Target: acyl carrier protein from Streptosporangiales, possibly one domain of it: MAEPRLTYEELAEIVARCTGVTVEPAALEPPTVRFEELDVDSLGVLSIVAELERRHRLVLGPDAEDTTTPRELLNLVNDLAANGE
Starting design, an antibody Fv with each chain numbered sequentially: VH: EVQLQESGPSLVKPSQTLSLTCSVTGDSITRLYWSWIRKFPGNKLEYMGYISARGDTYYHPSLKSRISITRDTSKNQYYLQLNSVTTEDTATYYCASRPGNVWGAGTTVTVSS VL: DIVLTQSPATLSVTPGDSVSLSCRASQSISENLHWYQQKSHESPRLLIKYAVSSLSGIPSRFSGSGSGTDFTLSINSVETEDFGMYFCQQVETNSRTFGGGTKLEIK

The two are predicted to dock like this:
């Protein structure tokens, strides 16, 4: 079954679920907006990555954990997801 | 800190198999995707393929029948085999993480009789 | 098969100049483009991923822009350590093709 690619809407939901930070999906799109500016620390990023791995059945590893912006993370997830199709 | 180091012969004869090892330190190879890339004389780069965190492989179509990428998780190493080499396979070979953010130092392999 | 054309092939500049390096794809690759720097006798270094995302530790004078087929790496106020080769790489397909490179050299 083809799984949908990660959207900013889904990423915003995961951010809220994993960290308690509520953000609009559009607030995640700018390439310059960093997780730290959204009050998401490195532990929050780890939680988001773990949830993405579970939902999308991926192994994202340290590369995802070291991302600094939500846009970077979204693009990495979609890059790796396309690999398995 | 993840580090990669290539090892293997620097000279291989035509028609032989080129075999290279990438030794990975600082993390388990089961947590990342691992690539082989080569740079030809003249500064041309070619993406050869990868092995995924789960052990699945992708090979560039131009190499498909000659290339094999494998791993040994107990040694934290992954390997390149390139069969039936010709002088056109002379290049510097790099191992790298698939996103491209960590690279080995590279090893130059010359194919010559 | 996706072809990346980098221009110019060589760019000669004085430290302090601001420059732009071009990478053009033969078909749309959305934002799926990476930029690398490679200095003499070193391994490639990833500068920009997914067209616009700088890696941690990359100087702010480097920035990426573009989408679709036309991509630019900008270097504001080139420093002496910036001289070397620059490569773009498409990551839209698993072939992950590289461009031919631009050499940035001192005038």
């Amino acid at each position: 079954m083809a799984e949908p690619r990660l959207t900013y809407e889904e990423l915003a939901e995961i951010v809220a679920r994993c960290t308690g930070v509520t953000v609009e999906p559009a607030a995640l799109e700018p390439p310059t907006v960093r997780f730290e500016e959204l009050d998401v620390d490195s532990l929050g990023v780890l939680s988001i990555v773990a949830e993405l791995e579970r939902r999308h059945r991926l192994v994202l590893g340290p590369d995802a954990e070291d991302t600094t912006t939500p846009r970077e993370l979204l693009n990495l997830v979609n890059d790796l997801a396309a690999n398995g199709e | 800190e993840v580090q990669l180091q290539e090892s293997g012969p620097s000279l291989v004869k035509p028609s032989q198999t080129l075999s290279l090892t990438c030794s990975v330190t600082g993390d388990s190879i089961t947590r990342l995707y691992w690539s082989w890339i080569r740079k030809f004389p003249g500064n041309k780069l070619e993406y050869m393929g990868y092995i995924s965190a789960r052990g699945d492989t992708y090979y560039h179509p131009s190499l498909k029948s000659r290339i094999s990428i494998t791993r040994d998780t107990s040694k934290n190493q992954y390997y390149l085999q390139l069969n039936s080499v010709t002088t056109e396979d002379t290049a510097t070979y790099y191992c790298a993480s698939r996103p491209g953010n960590v690279w080995g130092a590279g090893t130059t392999v010359t194919v010559s009789s | 098969d996706i072809v990346l054309t980098q221009s110019p092939a060589t760019l000669s500049v004085t430290p302090g100049d601001s420059v732009s390096l071009s990478c053009r794809a033969s078909q749309s690759i959305s934002e799926n483009l990476h930029w690398y720097q490679q200095k003499s006798h070193e391994s490639p270094r990833l500068l920009i991923k997914y067209a616009v995302s700088s890696l941690s530790g990359i100087p702010s004078r480097f920035s990426g822009s573009g989408s679709g087929t036309d991509f630019t790496l900008s270097i504001n106020s080139v420093e002496t350590e910036d001289f070397g080769m620059y490569f773009c790489q498409q990551v839209e397909t698993n072939s992950r093709t590289f461009g031919g490179g631009t050499k940035l050299e001192i005038k």

The structures and binding outcomes described here are all model outputs, and none has been measured.

### Heavy p.Arg98Ile

Q: Arg98 sits in CDR-H3 of the heavy chain. What happens when this long, positively charged side chain becomes the branched, uncharged one of isoleucine?

A: The swap is predicted to strengthen binding, so this variant becomes the incumbent. Heavy Arg98 forms a salt bridge with the target's Asp79. Heavy Ile98 has only light contact with target Asp63, Asp79 and Leu80, and light Ser53 loses its contact with target Glu72. The lost charge pair may be affordable because light Arg96 also pairs with Asp79 in the starting design.

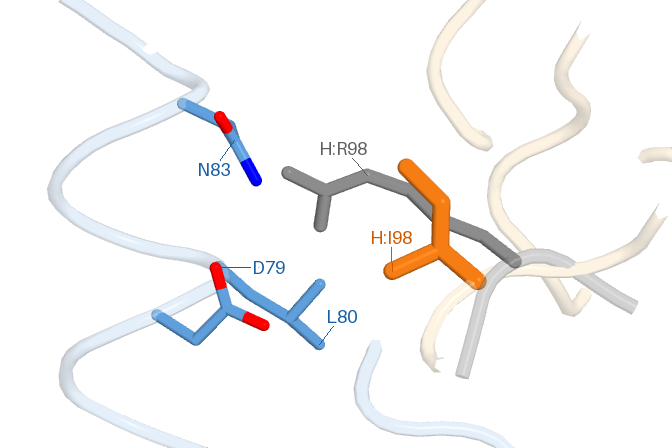
Heavy p.Arg98Ile in close-up, with the old side chain gray, the new one orange and target residues Asp79, Leu80 and Asn83 blue. Here and below, any dashes link polar atoms that lie close in one sampled model; the text goes by what most predictions agree on, which may be fewer bonds.

### Light p.Glu31Asp

Q: Glu31 lies in CDR-L1 of the light chain. Aspartate keeps the negative charge but is one carbon shorter. Does the charge alone suffice?

A: This variant scores far below the incumbent, which stays in place. Light Glu31 pairs with the target's Arg71 in a salt bridge, whereas with Asp31 the model no longer settles on a reliable binding arrangement. Since the charge is unchanged, the likely problem is reach: the shorter side chain may not extend far enough to hold Arg71.

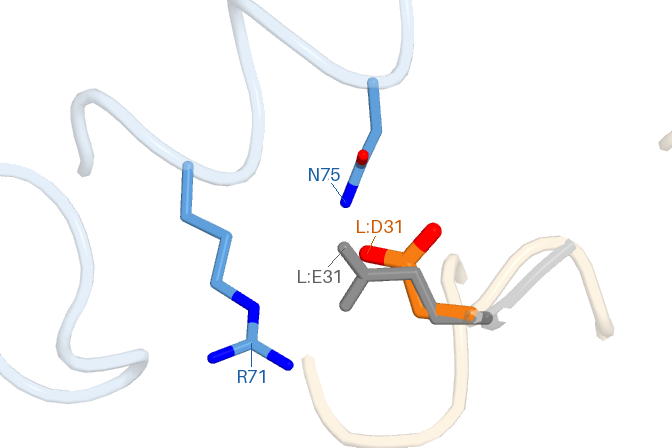
Light p.Glu31Asp, laid onto the earlier design's pose, with target residues Arg71 and Asn75.

### Heavy p.Thr30Phe

Q: Thr30 is in CDR-H1 of the heavy chain. Can a large aromatic ring do more here than a small polar side chain?

A: A predicted loss follows, and the incumbent is kept. Both heavy Thr30 and heavy Phe30 merely graze the target's Val59, so the extra bulk brings no firmer contact of its own. Elsewhere, heavy Pro99 gains contact with target Leu76 while light Asn94 loses contact with target Asn83. These small shifts do not clearly explain the result.

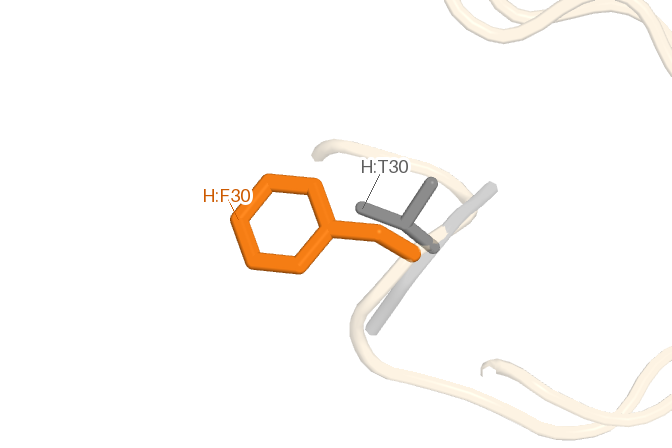
Heavy p.Thr30Phe in close-up, with no target residue near enough to be drawn.

### Light p.Val91Leu

Q: Val91 belongs to CDR-L3 of the light chain. Leucine is also apolar, but slightly larger. Does the added size matter?

A: Predicted binding is essentially unchanged, and the incumbent stays. Light Val91 rests against the target's Asp79, and Leu91 touches it more loosely, while heavy Pro99 picks up contact with target Leu76. The similar outcome may reflect how alike the two side chains are: both are apolar and close in size.

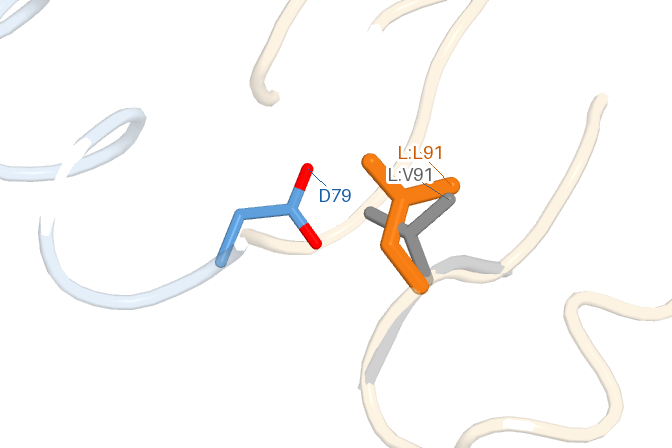
Light p.Val91Leu in close-up, with target residue Asp79.

### Light p.Lys49Tyr

Q: Lys49 is a framework residue of the light chain, just before CDR-L2. What if its positive charge gives way to a neutral aromatic ring?

A: Binding is predicted to weaken greatly, so the swap is not carried forward. Light Lys49 lies against the target's Glu72 and forms a salt bridge with it. With Tyr49, the model finds no dependable placement for the complex. Tyrosine carries no positive charge to answer Glu72, which probably accounts for at least part of the loss.

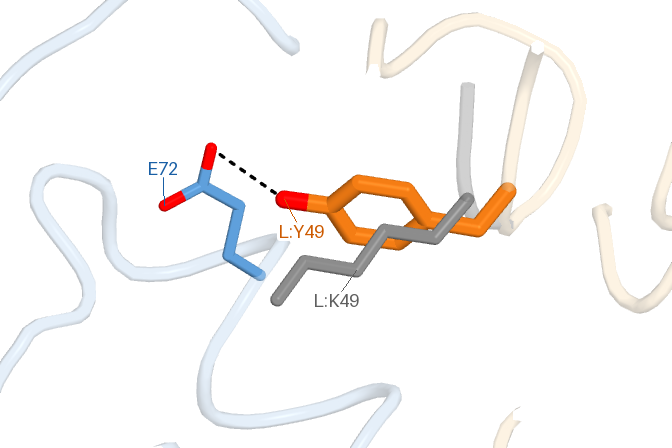
Light p.Lys49Tyr in close-up, with target residue Glu72.

### Light p.Val52Asp

Q: Val52 is in CDR-L2 of the light chain. How does this spot take a change from an apolar side chain to a negatively charged one?

A: Poorly: the variant scores far below the incumbent, which remains. Light Val52 sits against the target's Pro31, an apolar partner. With Asp52, no trustworthy binding arrangement emerges. A charged group is a poor match for proline's apolar surface, which may be why the swap costs so much.

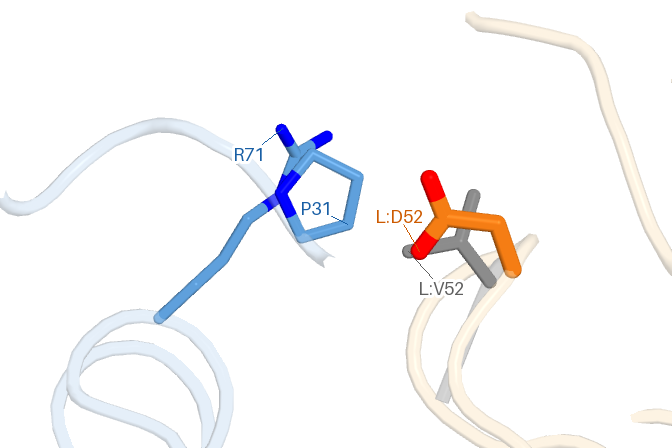
Light p.Val52Asp, laid onto the earlier design's pose, with target residues Pro31 and Arg71.

### Heavy p.Asn101Leu

Q: Asn101 is near the end of CDR-H3 in the heavy chain. Could a greasy leucine replace its polar amide?

A: The swap is predicted to weaken binding, and the incumbent holds. Heavy Asn101 has a hydrogen bond to the target's Asp63, while Leu101 only brushes that residue. Leucine's side chain cannot hydrogen-bond, so it offers the acidic Asp63 little in return.

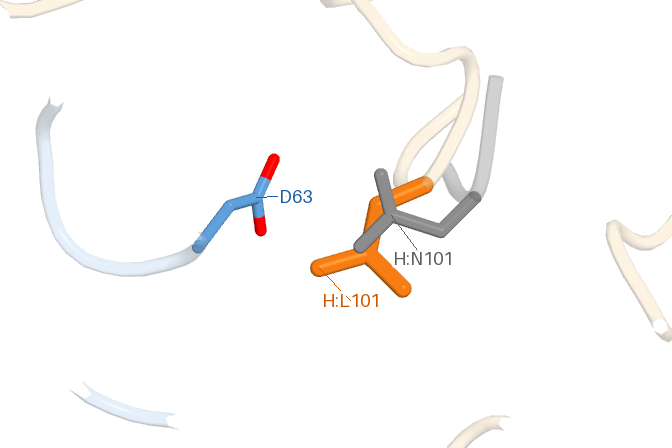
Heavy p.Asn101Leu in close-up, with target residue Asp63.

### Heavy p.Pro99Val with light p.Glu92Arg

Q: Two swaps arrive together. Heavy Pro99, in CDR-H3, becomes valine, and light Glu92, in CDR-L3, changes from a negative to a positive side chain. What is their joint effect?

A: Together they score above the incumbent, and both are carried forward. Heavy Pro99 has only slight contact with the target's Asp63, and Val99 sits firmly against it. Light Glu92 has no lasting contact, while Arg92 lies near the target's Arg5, a like charge that would not be expected to help. Light Ser53 also regains contact with target Glu72. The improved contact at heavy 99 may contribute, but this variant cannot divide the credit.

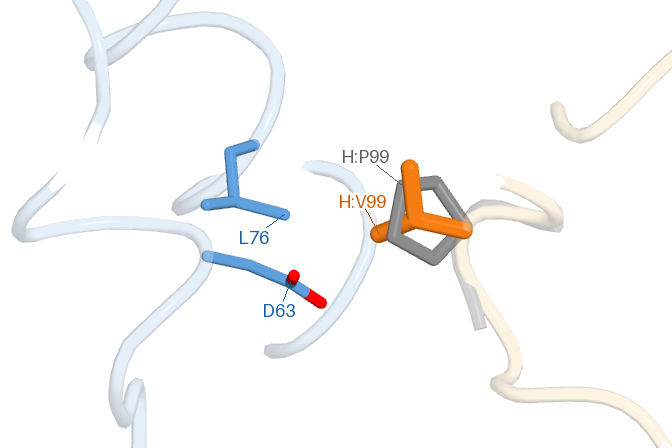
Heavy p.Pro99Val in close-up, with target residues Asp63 and Leu76.

### Light p.Arg92Val

Q: The incumbent now has Arg92 in CDR-L3 of the light chain, close to a positive target residue. Does removing the charge bring relief?

A: No, the result is a predicted loss, and Arg92 stays. Light Arg92 is near the target's Arg5, and Val92 has no steady contact at all. Removing an apparent like-charge clash would be expected to help, so the listed contacts do not explain this outcome.

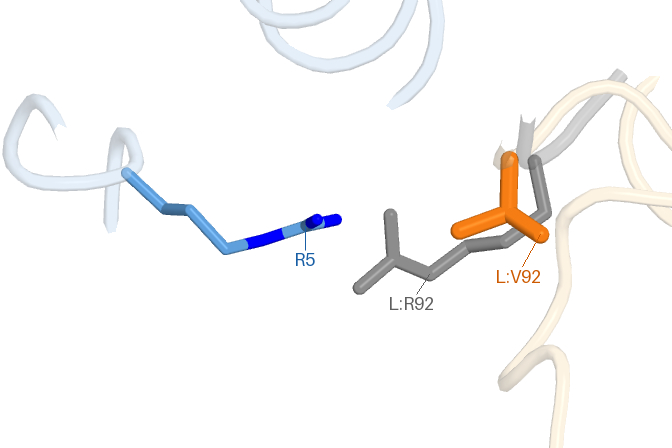
Light p.Arg92Val in close-up, with target residue Arg5.

### Heavy p.Tyr33Trp

Q: Tyr33 is in CDR-H1 of the heavy chain. What does a larger aromatic side chain do in its place?

A: It is predicted to strengthen binding, and the variant becomes the incumbent. Heavy Tyr33 lies against the target's Leu80. Trp33 keeps that contact and adds a hydrogen bond from its side chain to the backbone of target Val59. Heavy Ile98 now also presses on Leu80, although heavy Asn101 loses its hydrogen bond to target Asp63. Tryptophan's larger aromatic surface, still able to hydrogen-bond, plausibly outweighs that loss.

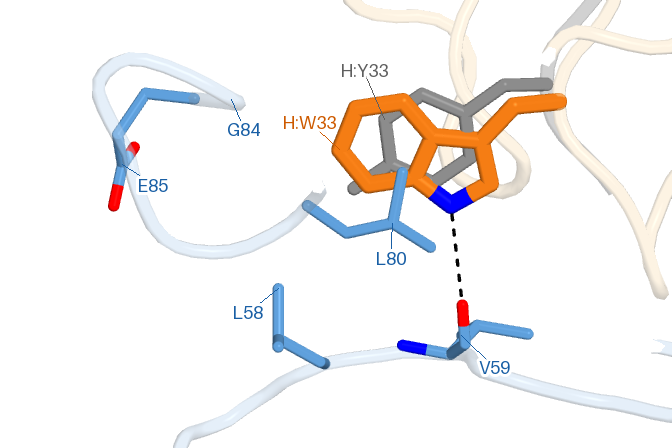
Heavy p.Tyr33Trp in close-up, with target residues Leu58, Val59, Leu80, Gly84 and Glu85.

### Heavy p.Ser52Arg with light p.Ser53Pro

Q: Another pair: heavy Ser52, in CDR-H2, becomes a long, positive arginine, and light Ser53, in CDR-L2, becomes a rigid proline. How do they fare together?

A: This variant scores far below the incumbent, and neither swap is kept. Heavy position 52 lacks a steady target contact before and after. Light Ser53 touches the target's Glu72, and Pro53 does not. Heavy Arg31 also loses its salt bridge with target Glu65, while light Glu31 gains contact with target Arg71. The broken charge pair may be part of the cause, but the two swaps cannot be separated.

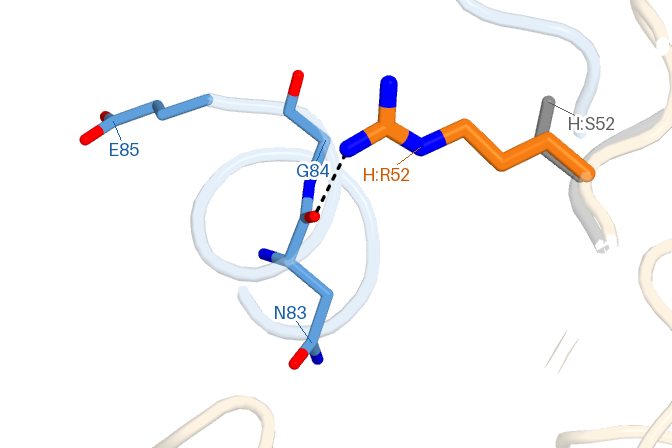
Heavy p.Ser52Arg in close-up, with target residues Asn83, Gly84 and Glu85.

### Light p.Val91Thr

Q: Light Val91, in CDR-L3, is tested again. Threonine is close to valine in size but carries a hydroxyl. Is the added polarity useful?

A: The swap is predicted to weaken binding, leaving the incumbent in place. Light Val91 rests against the target's Asp79, and Thr91 makes a hydrogen bond to it instead. A new hydrogen bond does not guarantee a gain. As leucine is roughly neutral here, the position may simply favor an apolar side chain.

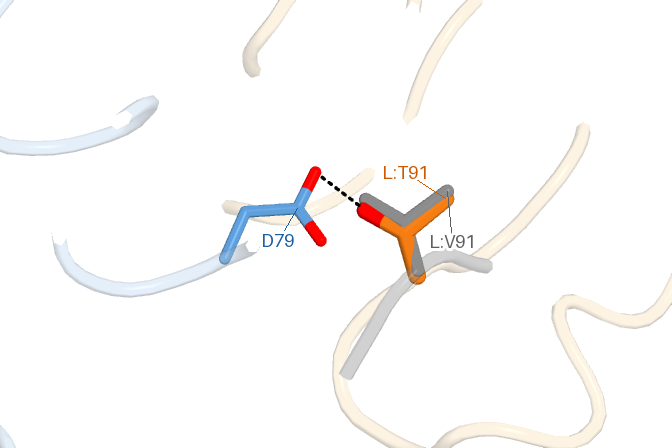
Light p.Val91Thr in close-up, with target residue Asp79.

### Heavy p.Trp34Leu

Q: Trp34 is in CDR-H1 of the heavy chain, beside the new Trp33. What follows when this big aromatic shrinks to leucine?

A: There is a predicted gain, and the variant becomes the incumbent. Neither heavy Trp34 nor Leu34 has a steady target contact, and heavy Leu32 even loses its contact with the target's Asp63. The contacts therefore leave the gain unexplained. An indirect effect, through packing within the antibody, is possible.

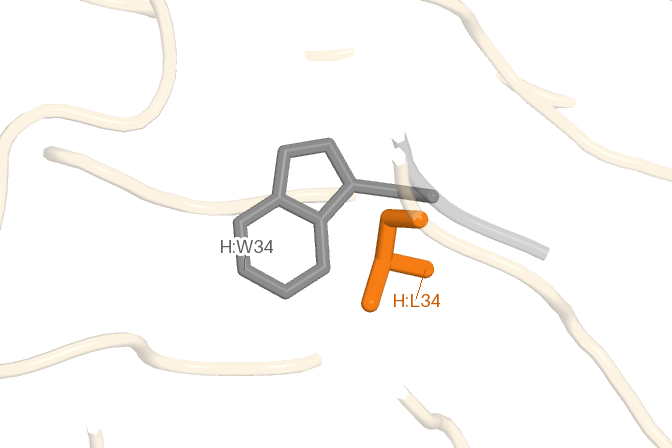
Heavy p.Trp34Leu in close-up, with no target residue near enough to be drawn.

### Light p.Tyr50His

Q: Tyr50 is in CDR-L2 of the light chain. Can the smaller ring of histidine take over its role?

A: Not fully: the variant scores below the incumbent, which is retained. Light Tyr50 touches the target's Asn75, Leu76 and Asp79, and also hydrogen-bonds to Asp79. His50 keeps only the contact with Asn75. Its smaller ring probably covers too little of this surface.

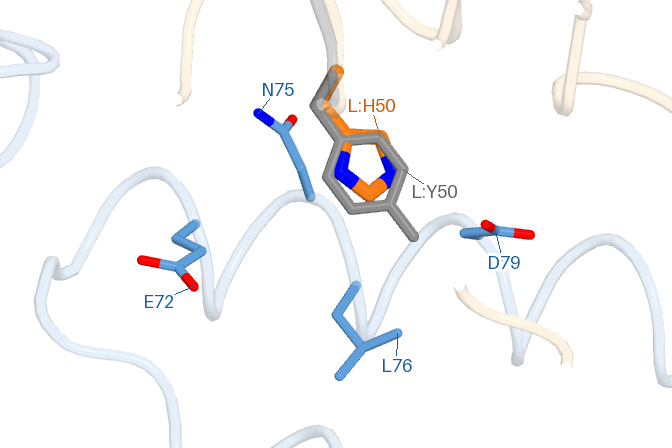
Light p.Tyr50His in close-up, with target residues Glu72, Asn75, Leu76 and Asp79.

### Heavy p.Ser97Asp

Q: Ser97 is in CDR-H3 of the heavy chain. What does a negative charge do at this position?

A: It brings a large predicted loss, and the incumbent stands. Heavy Ser97 makes slight contact with the target's Asp63. With Asp97, the model gives no reliable binding arrangement. Two negative charges facing each other should repel, a likely reason for the drop.

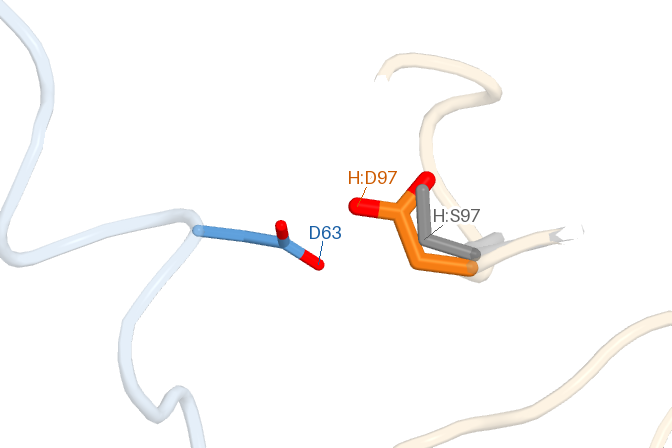
Heavy p.Ser97Asp, laid onto the earlier design's pose, with target residue Asp63.

### Heavy p.Arg31Tyr

Q: Arg31 is in CDR-H1 of the heavy chain. Can an aromatic side chain stand in for its positive charge?

A: Binding is predicted to weaken greatly, and the swap is dropped. Heavy Arg31 lies against the target's Pro62 and forms a salt bridge with Glu65. Tyr31 only skims Val59, Gly61 and Pro62, and the whole binding pose shifts. Tyrosine cannot replace the charge pairing with Glu65, which probably matters here.

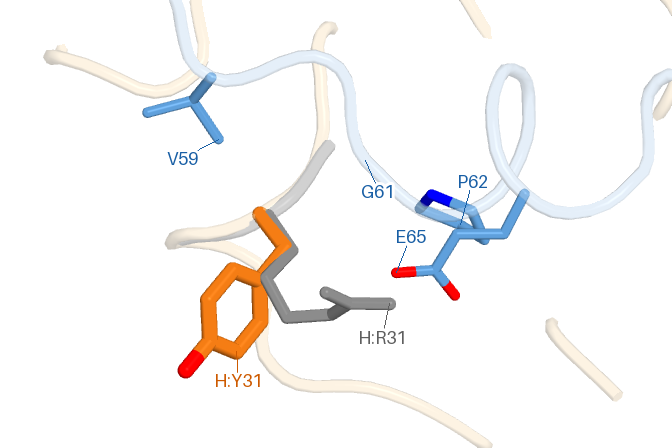
Heavy p.Arg31Tyr in close-up, with target residues Val59, Gly61, Pro62 and Glu65.

### The best design

The overall best is the incumbent left standing, with heavy p.Tyr33Trp, p.Trp34Leu, p.Arg98Ile and p.Pro99Val, and light p.Glu92Arg. It is predicted to bind far better than the starting design.

Final design: VH: EVQLQESGPSLVKPSQTLSLTCSVTGDSITRLWLSWIRKFPGNKLEYMGYISARGDTYYHPSLKSRISITRDTSKNQYYLQLNSVTTEDTATYYCASIVGNVWGAGTTVTVSS VL: DIVLTQSPATLSVTPGDSVSLSCRASQSISENLHWYQQKSHESPRLLIKYAVSSLSGIPSRFSGSGSGTDFTLSINSVETEDFGMYFCQQVRTNSRTFGGGTKLEIK

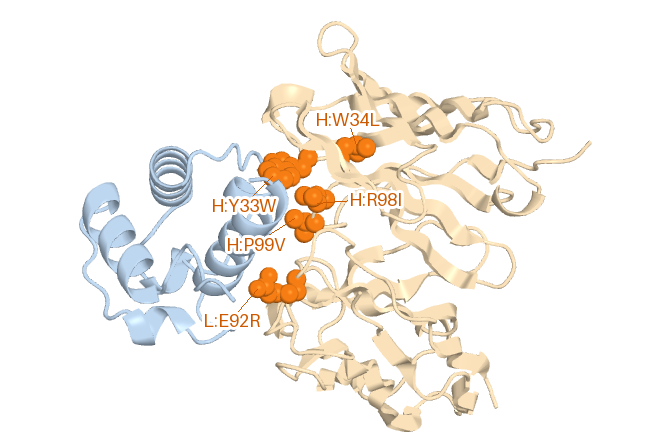
The whole final complex, with the target pale blue, the binder pale orange and the side chains that differ from the start shown as orange spheres.

### What this target wants from a binder

Q: Which positions carry the interface, and what does each need?

A: The predictions favor matched charges around the edge. Heavy Arg31 answers target Glu65, light Lys49 answers Glu72, and light Glu31 answers Arg71, where even the shorter aspartate fails. Light Arg96 pairs with Asp79 but is never varied, so its importance is untested.

Between these, the predictions favor aromatic and apolar side chains: tryptophan at heavy 33 against Leu80, isoleucine at heavy 98, tyrosine at light 50, and valine at light 52 beside Pro31. Light 91 accepts valine or leucine, but threonine does worse. Valine at heavy 99 looks promising, though it is only tested alongside light p.Glu92Arg. Arginine is favored over valine at light 92, and leucine over tryptophan at heavy 34, for reasons the contacts do not show.

What to avoid is a negative charge at heavy 97, near Asp63, or at light 52, and the loss of a charged partner at heavy 31 or light 49. Bulk at heavy 30 and leucine at heavy 101 are also disfavored. Pairing heavy p.Ser52Arg with light p.Ser53Pro is best avoided too, though which swap does the harm is unknown.